# Shaping a helical minibinder against a bacterial glutaredoxin

## The site

A surface that mixes exposed nonpolar groups with charged side chains poses two problems at once: a binder has to cover the former while leaving the latter with a partner or with access to water. The target here, a glutaredoxin from Alphaproteobacteria, presents such a surface to a 77-residue minibinder. All structures and outcomes are computed, and none is confirmed by experiment.

Target sequence: MFVEIWGKDNCPFCDKAKALAERQGHDYTYKKLGQDFEMGFIAEEFPEARTFPQIKVNGNYCGGYTEYETLVGKL

Starting binder: NNNNISPEVKDHIRMFDETAEMVEKYIQQGKRKKAKEWFEFLEGELDRAEDYLKSGELPRSEFERMKKIVEELRRRL

A model of the two together, with the target as the first chain:
């Protein structure tokens, strides 16, 4: 499974998403607001997003951390 | 007073305050579209803060402070 994570600093669920991907052995990329993208990108790519992180799994929109955690089945 | 606020919740408070500063900055610059983009995330961060309030992880006084900030910025957008 490959996971794309869009996040920011001071973001506890961004840290949790990275940790979950690492624990599951998923290949993942992490892009950071203000370094790798701006808020306008999020508004266009993820028009319903209101929180960080935002996550794609295998190129498809997954949602935020809760949706990613549900996908991996660990609650 | 010093309390029971975990590192996770402290980071969320810092994130909220930083997001609020960006909304304020773009309002003052007259960049209304950017201010609204950041304000959407400020509202989402307040909703998540409410989850911490309901679980007992965030003091009510801190939630009320955040809520007042959102209400004030909303009036100015």
């Amino acid at each position: 499974m490959f996971v794309e994570i869009w996040g920011k600093d001071n973001c506890p669920f961004c840290d949790k998403a990275k940790a979950l991907a690492e624990r599951q052995g998923h290949d993942y990329t992490y892009k950071k607001l203000g370094q790798d993208f701006e808020m306008g990108f999020i508004a266009e790519e993820f028009p319903e997003a209101r929180t960080f992180p935002q996550i794609k799994v295998n190129g498809n929109y997954c949602g935020g951390y809760t949706e990613y955690e549900t996908l991996v089945g660990k609650l | 007073n010093n309390n029971n606020i975990s590192p996770e919740v402290k980071d969320h408070i810092r994130m909220f305050d930083e997001t609020a500063e960006m909304v304020e900055k773009y309002i003052q610059q007259g960049k209304r579209k950017k201010a609204k983009e950041w304000f959407e995330f400020l509202e989402g961060e307040l909703d998540r803060a409410e989850d911490y309030l309901k679980s007992g992880e965030l003091p009510r006084s801190e939630f009320e402070r955040m809520k007042k900030i959102v209400e004030e910025l909303r009036r100015r957008l």

Two binder helices form the interface. Helix 1 runs along the target segment from Lys8 to Lys16. Helix 2 meets target Phe13, Leu33, the helix bearing Met39, Ile42 and Ala43, and the loop from Ala49 to Phe52. Every replacement is in the binder, and each variant is made from and compared with the current lead, initially the starting design.

## The binding faces of both helices

Asp47Ile, in helix 2, is expected to hurt binding. The aspartate forms a salt bridge with target Arg50, whereas isoleucine finds no lasting partner. Loss of the charge pair is the likely cost, and the starting design remains the current lead.

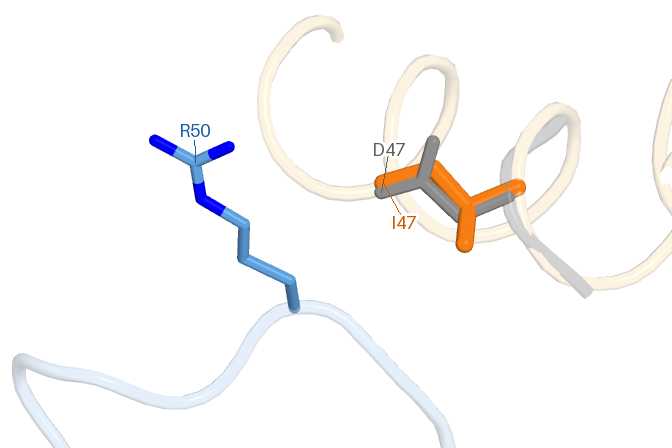
Asp47Ile beside target Arg50, with the old side chain in gray, the new one in orange and the target in blue. Each close-up shows one of several predicted models, with close polar atoms joined by dashes; the text follows the consensus of the predictions, so the two can differ.

With His12Arg + Arg14Leu + Phe41Ile, predicted affinity falls sharply. In the current lead, His12 grazes target Pro12, Arg14 rests against target Asn10, and Phe41 sits among target Met39, Ile42 and the Ala49 to Phe52 loop. The variant has no reliable modelled placement. A shorter, branched isoleucine may fill the phenylalanine's space poorly, but its effect cannot be separated from the other two.

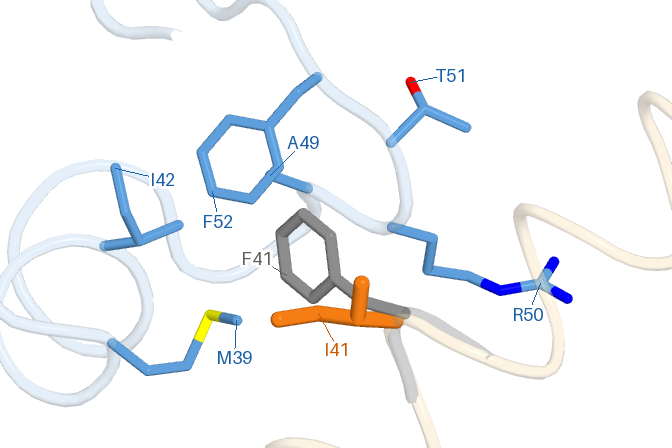
Phe41Ile, laid onto the earlier pose, with target Met39, Ile42 and Ala49 to Phe52.

Glu37Asp + Tyr52Phe, both in helix 2, is expected to hurt greatly. Binder Glu37 lies against target Ala43, and binder Tyr52 only brushes target Phe13. Removing a methylene from one and a hydroxyl from the other leaves the complex poorly defined. These modest contacts do not explain so large an effect.

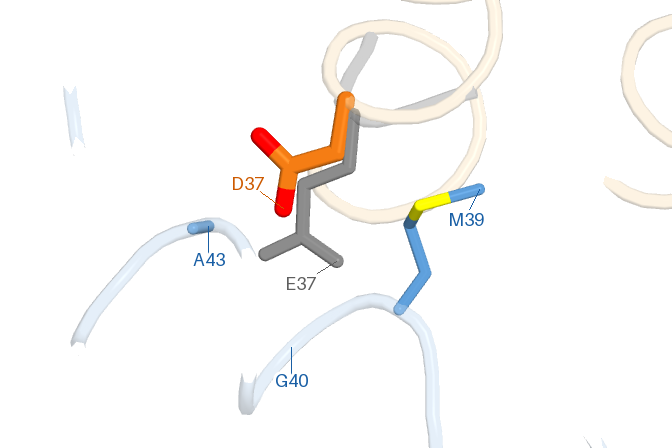
Glu37Asp, superimposed on the earlier pose, near target Met39, Gly40 and Ala43.

Glu8Gln + Arg14Leu, in helix 1, lowers predicted affinity steeply. Binder Glu8 contacts target Pro12 and pairs with target Lys16, a salt bridge that neutral glutamine cannot form. Leucine also removes a polar group beside target Asn10. Either change could contribute, and the new contacts cannot be assigned with confidence.

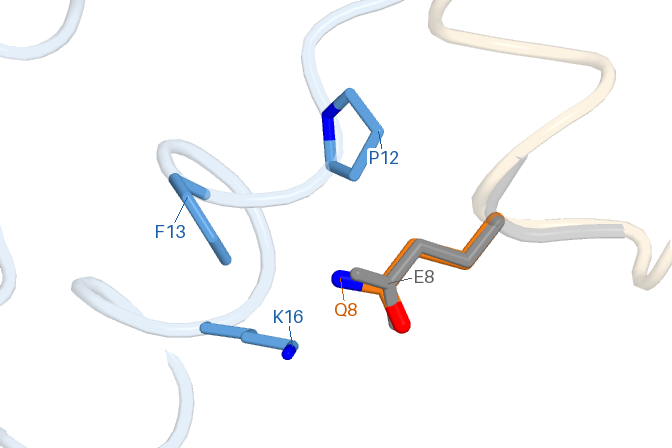
Glu8Gln, laid onto the earlier pose, with target Pro12, Phe13 and Lys16.

For Glu37Leu + Phe41Asp + Arg48Ile, the predicted loss of affinity is large. Binder Arg48 normally lies against target Phe13 and Thr51 and hydrogen bonds to Thr51 and the Phe52 backbone. An isoleucine side chain cannot make those bonds, aspartate at 41 would bring charge into a largely nonpolar pocket, and leucine alters the contact with target Ala43. No dependable complex emerges, and the share of each replacement is unknown.

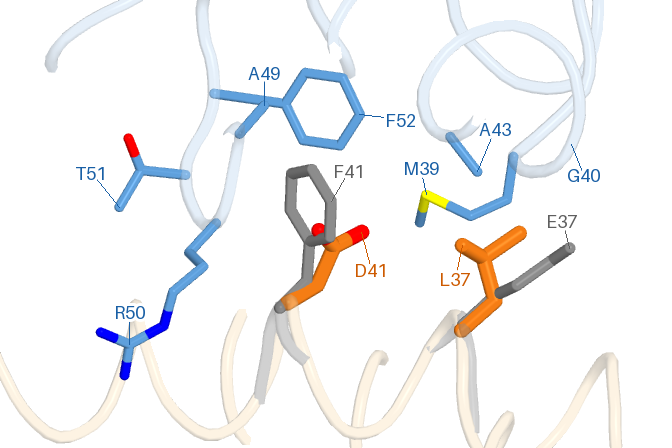
Phe41Asp and Glu37Leu, placed on the earlier pose, with target Met39, Ala43 and Ala49 to Phe52.

Arg14Phe + Glu43Tyr is expected to weaken binding severely. Binder Arg14 contacts target Asn10, while Glu43, in helix 2, hardly reaches target Arg50. Rigid aromatic rings may suit these polar neighbours less well than flexible charged chains do, although the variant's position is too uncertain to show this.

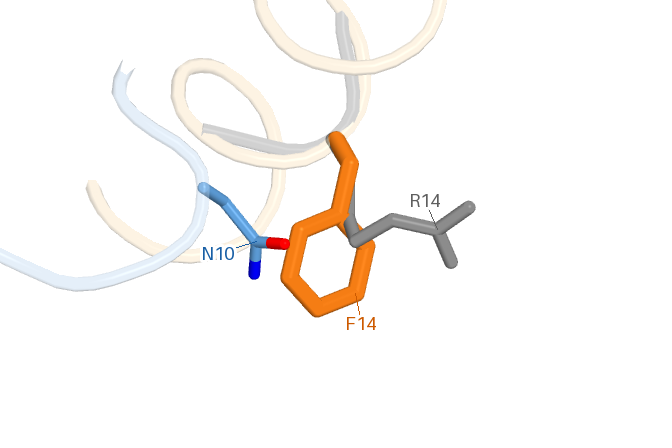
Arg14Phe, superimposed on the earlier pose, beside target Asn10.

## Around target Pro12 and the middle of helix 2

With Asp11Glu + His12Tyr, in helix 1, predicted affinity rises. Glu11 keeps the contact with target Pro12 and also reaches Asn10, though it remains near the like charge of target Asp15. Tyr12 covers target Pro12 and Phe13, where histidine only skimmed the proline. Elsewhere, the binder's Glu43 gains a backbone hydrogen bond to target Arg50, while Arg14 leaves target Asn10 and Met15 leaves target Lys8 and Asn10. Wider coverage around the proline plausibly outweighs those losses, but neither replacement is tested alone. This variant becomes the current lead.

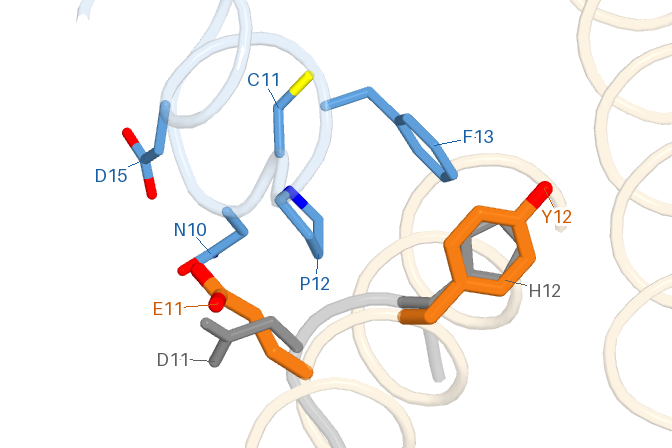
Asp11Glu + His12Tyr with target Asn10, Cys11, Pro12, Phe13 and Asp15.

Phe41Tyr causes a steep fall in predicted affinity. The only addition is a hydroxyl on the ring surrounded by target Met39, Ile42 and the Ala49 to Phe52 loop, yet the binder no longer settles into a clear position. The pocket probably lacks room for the hydroxyl, or a partner to compensate for stripping it of water.

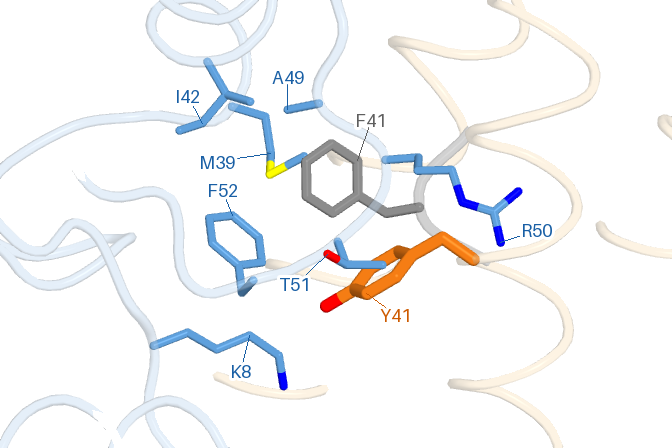
Phe41Tyr among target Lys8, Met39, Ile42 and Ala49 to Phe52.

Glu8Tyr + Asp47Gln + Arg48Trp is expected to hurt badly. It removes the acids that pair with target Lys16 and Arg50, along with the arginine that bonds to target Thr51 and Phe52. The resulting complex is unreliable, which is consistent with losing polar anchors on both helices at once.

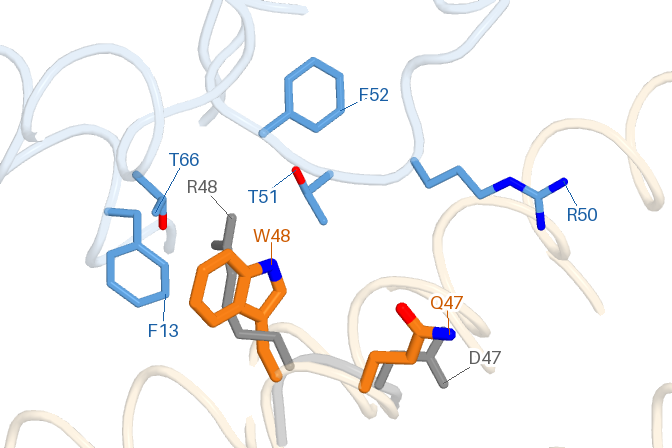
Arg48Trp and Asp47Gln with target Phe13, Arg50, Thr51, Phe52 and Thr66.

Glu8His + Glu11Asp + Glu18Gln puts predicted affinity far below that of the current lead. Histidine gives up the salt bridge to target Lys16, aspartate shortens the chain that reached target Asn10, and glutamine neutralises Glu18, a hydrogen bond partner of that asparagine. Without a trustworthy bound structure, the damage cannot be apportioned.

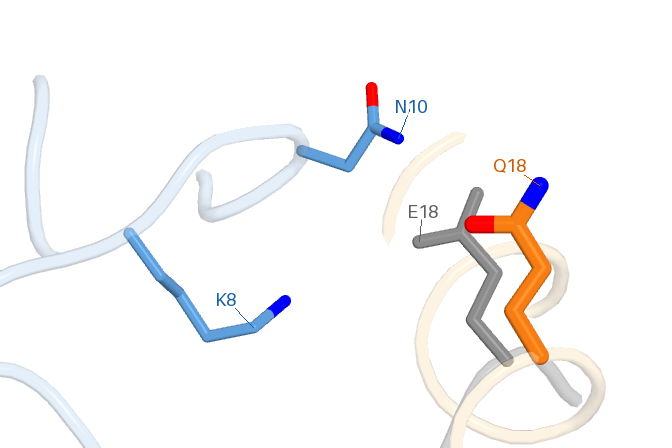
Glu18Gln, laid onto the earlier pose, with target Lys8 and Asn10.

Glu11Gln + Trp38Val + Arg48Glu leaves predicted affinity about unchanged. On helix 2, Val38 scarcely meets target Met39, where tryptophan covered both Leu33 and Met39, and Glu48 keeps target Phe13 but loses Thr51 and Phe52. On helix 1, Gln11 turns the like-charge approach to target Asp15 into a hydrogen bond, Met15 regains target Lys8 and Asn10, and binder Thr19 bonds to that lysine. Gains on one helix may offset losses on the other. The variant is not carried forward.

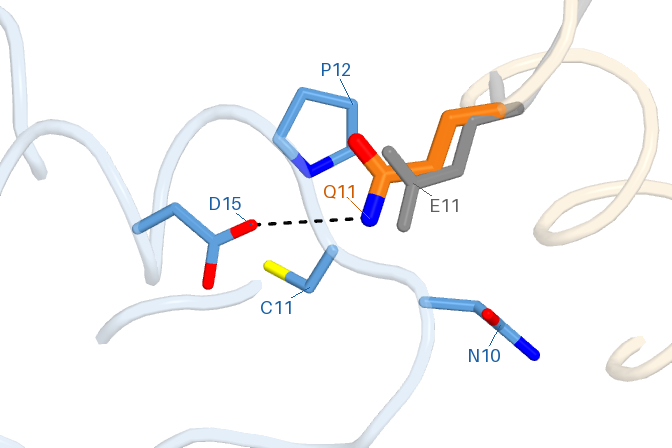
Glu11Gln with target Asn10, Cys11, Pro12 and Asp15.

## Opposite target Lys16 and Arg50

Glu8Ala is expected to reduce affinity drastically. Alanine cannot pair with target Lys16 and offers less surface to target Pro12, and the binder's placement becomes uncertain. This single replacement shows that the predictions depend on Glu8, whose loss may also have contributed in the earlier combinations that removed it.

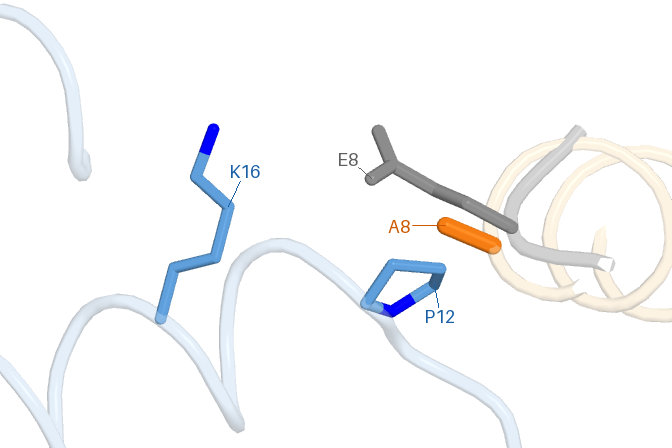
Glu8Ala beside target Pro12 and Lys16.

With Asp47Lys, predicted affinity drops a long way. A positive side chain replaces the salt bridge partner of target Arg50, and no convincing complex remains. Together with the milder loss from isoleucine, this suggests that removing the attraction is costly and that introducing repulsion costs more.

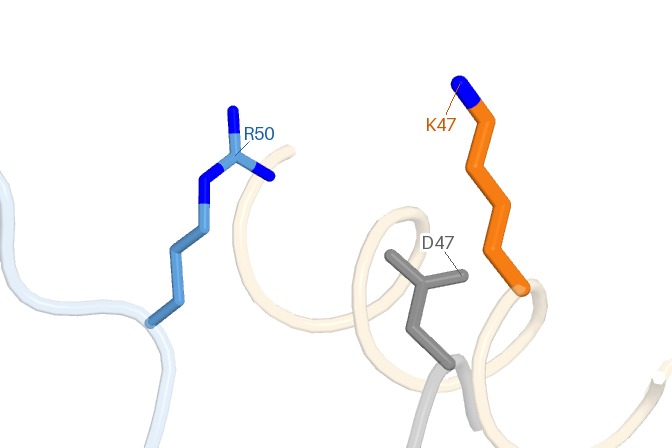
Asp47Lys facing target Arg50.

## Along the target's loops

Glu40Val, in helix 2, is expected to help. Despite its complementary charge, the glutamate makes only marginal contact with target Arg50, whereas valine nestles against it. The backbone hydrogen bond between binder Glu43 and that arginine is lost. Arginine has a hydrocarbon stem as well as a charged tip, so a compact nonpolar neighbour may suit it better at this position. Val40 joins the current lead.

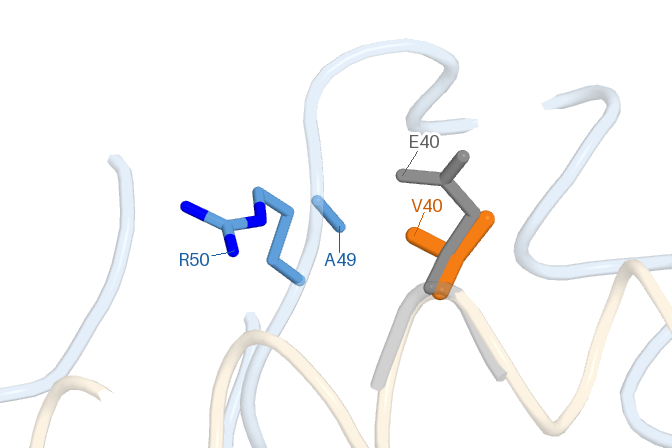
Glu40Val next to target Ala49 and Arg50.

Glu11Gln + Tyr12His + Met15Ser, in helix 1, raises predicted affinity. Gln11 retains target Asn10 and Pro12 without placing a negative charge near Asp15, although it shows no hydrogen bond to that aspartate here. Ser15 gives up methionine's contact with target Cys11, keeps Asn10 and hydrogen bonds to target Lys8. His12 loses target Phe13 and returns to a glancing contact with Pro12. Charge relief and the new bond plausibly outweigh the lost aromatic coverage, but the contributions are not isolated. All three replacements pass into the current lead.

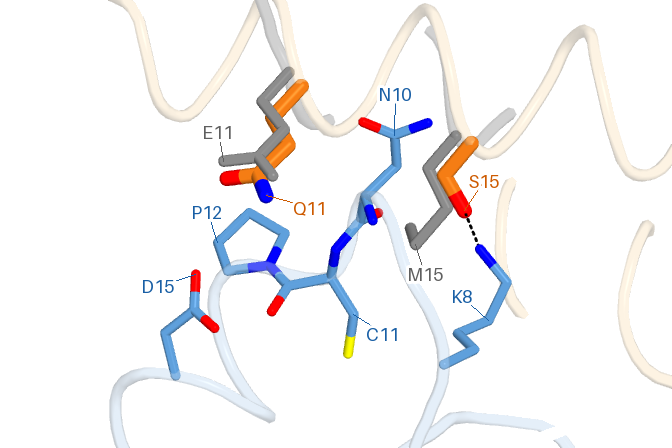
Glu11Gln and Met15Ser with target Lys8, Asn10, Cys11, Pro12 and Asp15.

Val40Ile makes no appreciable difference to predicted affinity. Isoleucine leans on target Arg50 as valine does, and its extra carbon finds no new partner. The current lead keeps valine.

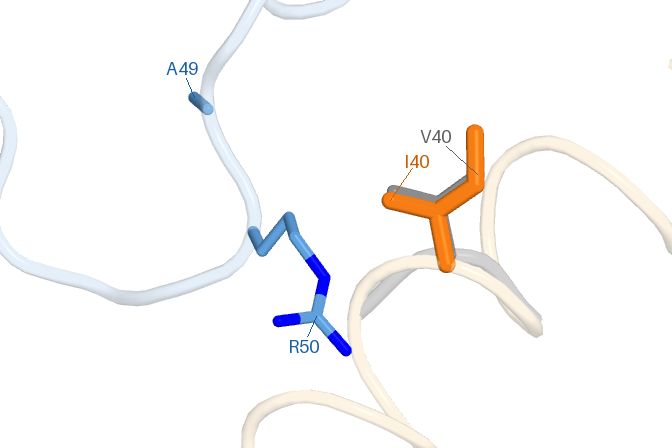
Val40Ile next to target Ala49 and Arg50.

With Phe41Met, predicted affinity holds roughly steady. Methionine contacts the same target residues as the ring, namely Met39, Ile42 and Ala49 to Phe52, while binder Arg48 loses its hydrogen bond to target Thr51. A flexible nonpolar chain apparently can stand in for an aromatic one in this pocket. Phenylalanine stays in the current lead.

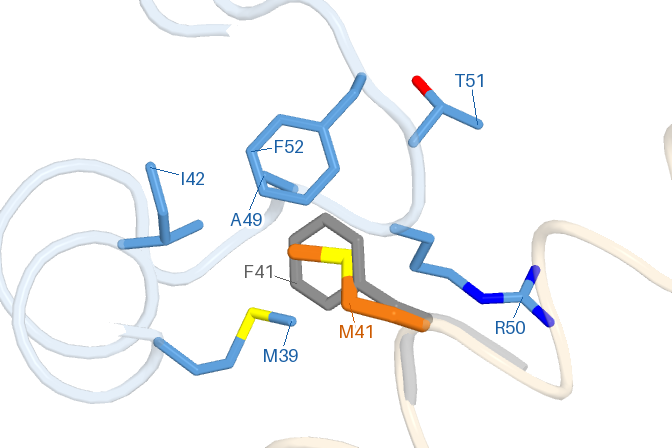
Phe41Met among target Met39, Ile42 and Ala49 to Phe52.

## The whole interface

The best design overall carries Asp11Gln + Met15Ser + Glu40Val relative to the start, with position 12 back at histidine. Its predicted binding is far better than that of the starting design, and its interface is modelled with confidence.

Final binder: NNNNISPEVKQHIRSFDETAEMVEKYIQQGKRKKAKEWFVFLEGELDRAEDYLKSGELPRSEFERMKKIVEELRRRL

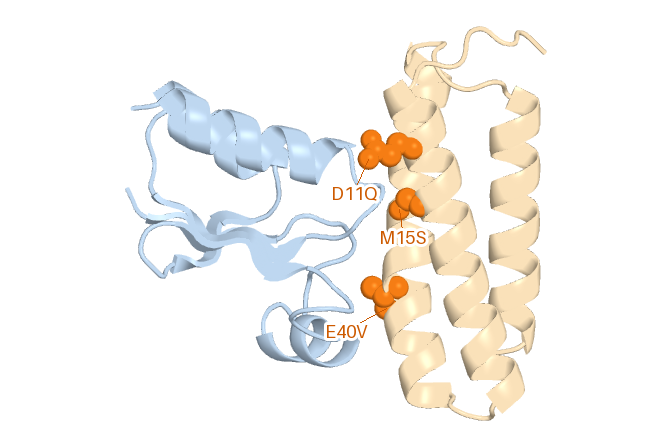
The final complex, with the target in pale blue, the binder in pale orange and the side chains that differ from the start as orange spheres.

## What the target asks of a binder

The predictions favor a nonpolar anchor supported by a salt bridge on each helix. Binder position 41 suits phenylalanine or methionine in the pocket between target Met39, Ile42 and the Ala49 to Phe52 loop. Glutamate at 8 faces target Lys16, and aspartate at 47 faces target Arg50. Valine or isoleucine at 40 adds a nonpolar contact with that same arginine. Single replacements support each of these preferences.

Along helix 1, the predictions favor neutral polar residues at 11 and 15: glutamine near target Asp15 and serine within reach of target Lys8, though these were tested only in combination. The best design also keeps Arg14 and Glu18 bonded to target Asn10, Glu37 against Ala43, Trp38 over Leu33 and Met39, and Arg48 bonded to Thr51 and the Phe52 backbone. Their individual worth is unresolved, and Trp38 and Arg48 can be replaced together without net predicted loss when Glu11Gln accompanies them.

The clearest things to avoid, by these predictions, are tyrosine at 41, loss of the acid at 8 or 47, and a positive charge at 47, opposite target Arg50. Hydrophobic residues at 14, and isoleucine or aspartate at 41, also warrant caution, since they appear only in combinations with much weaker predicted binding.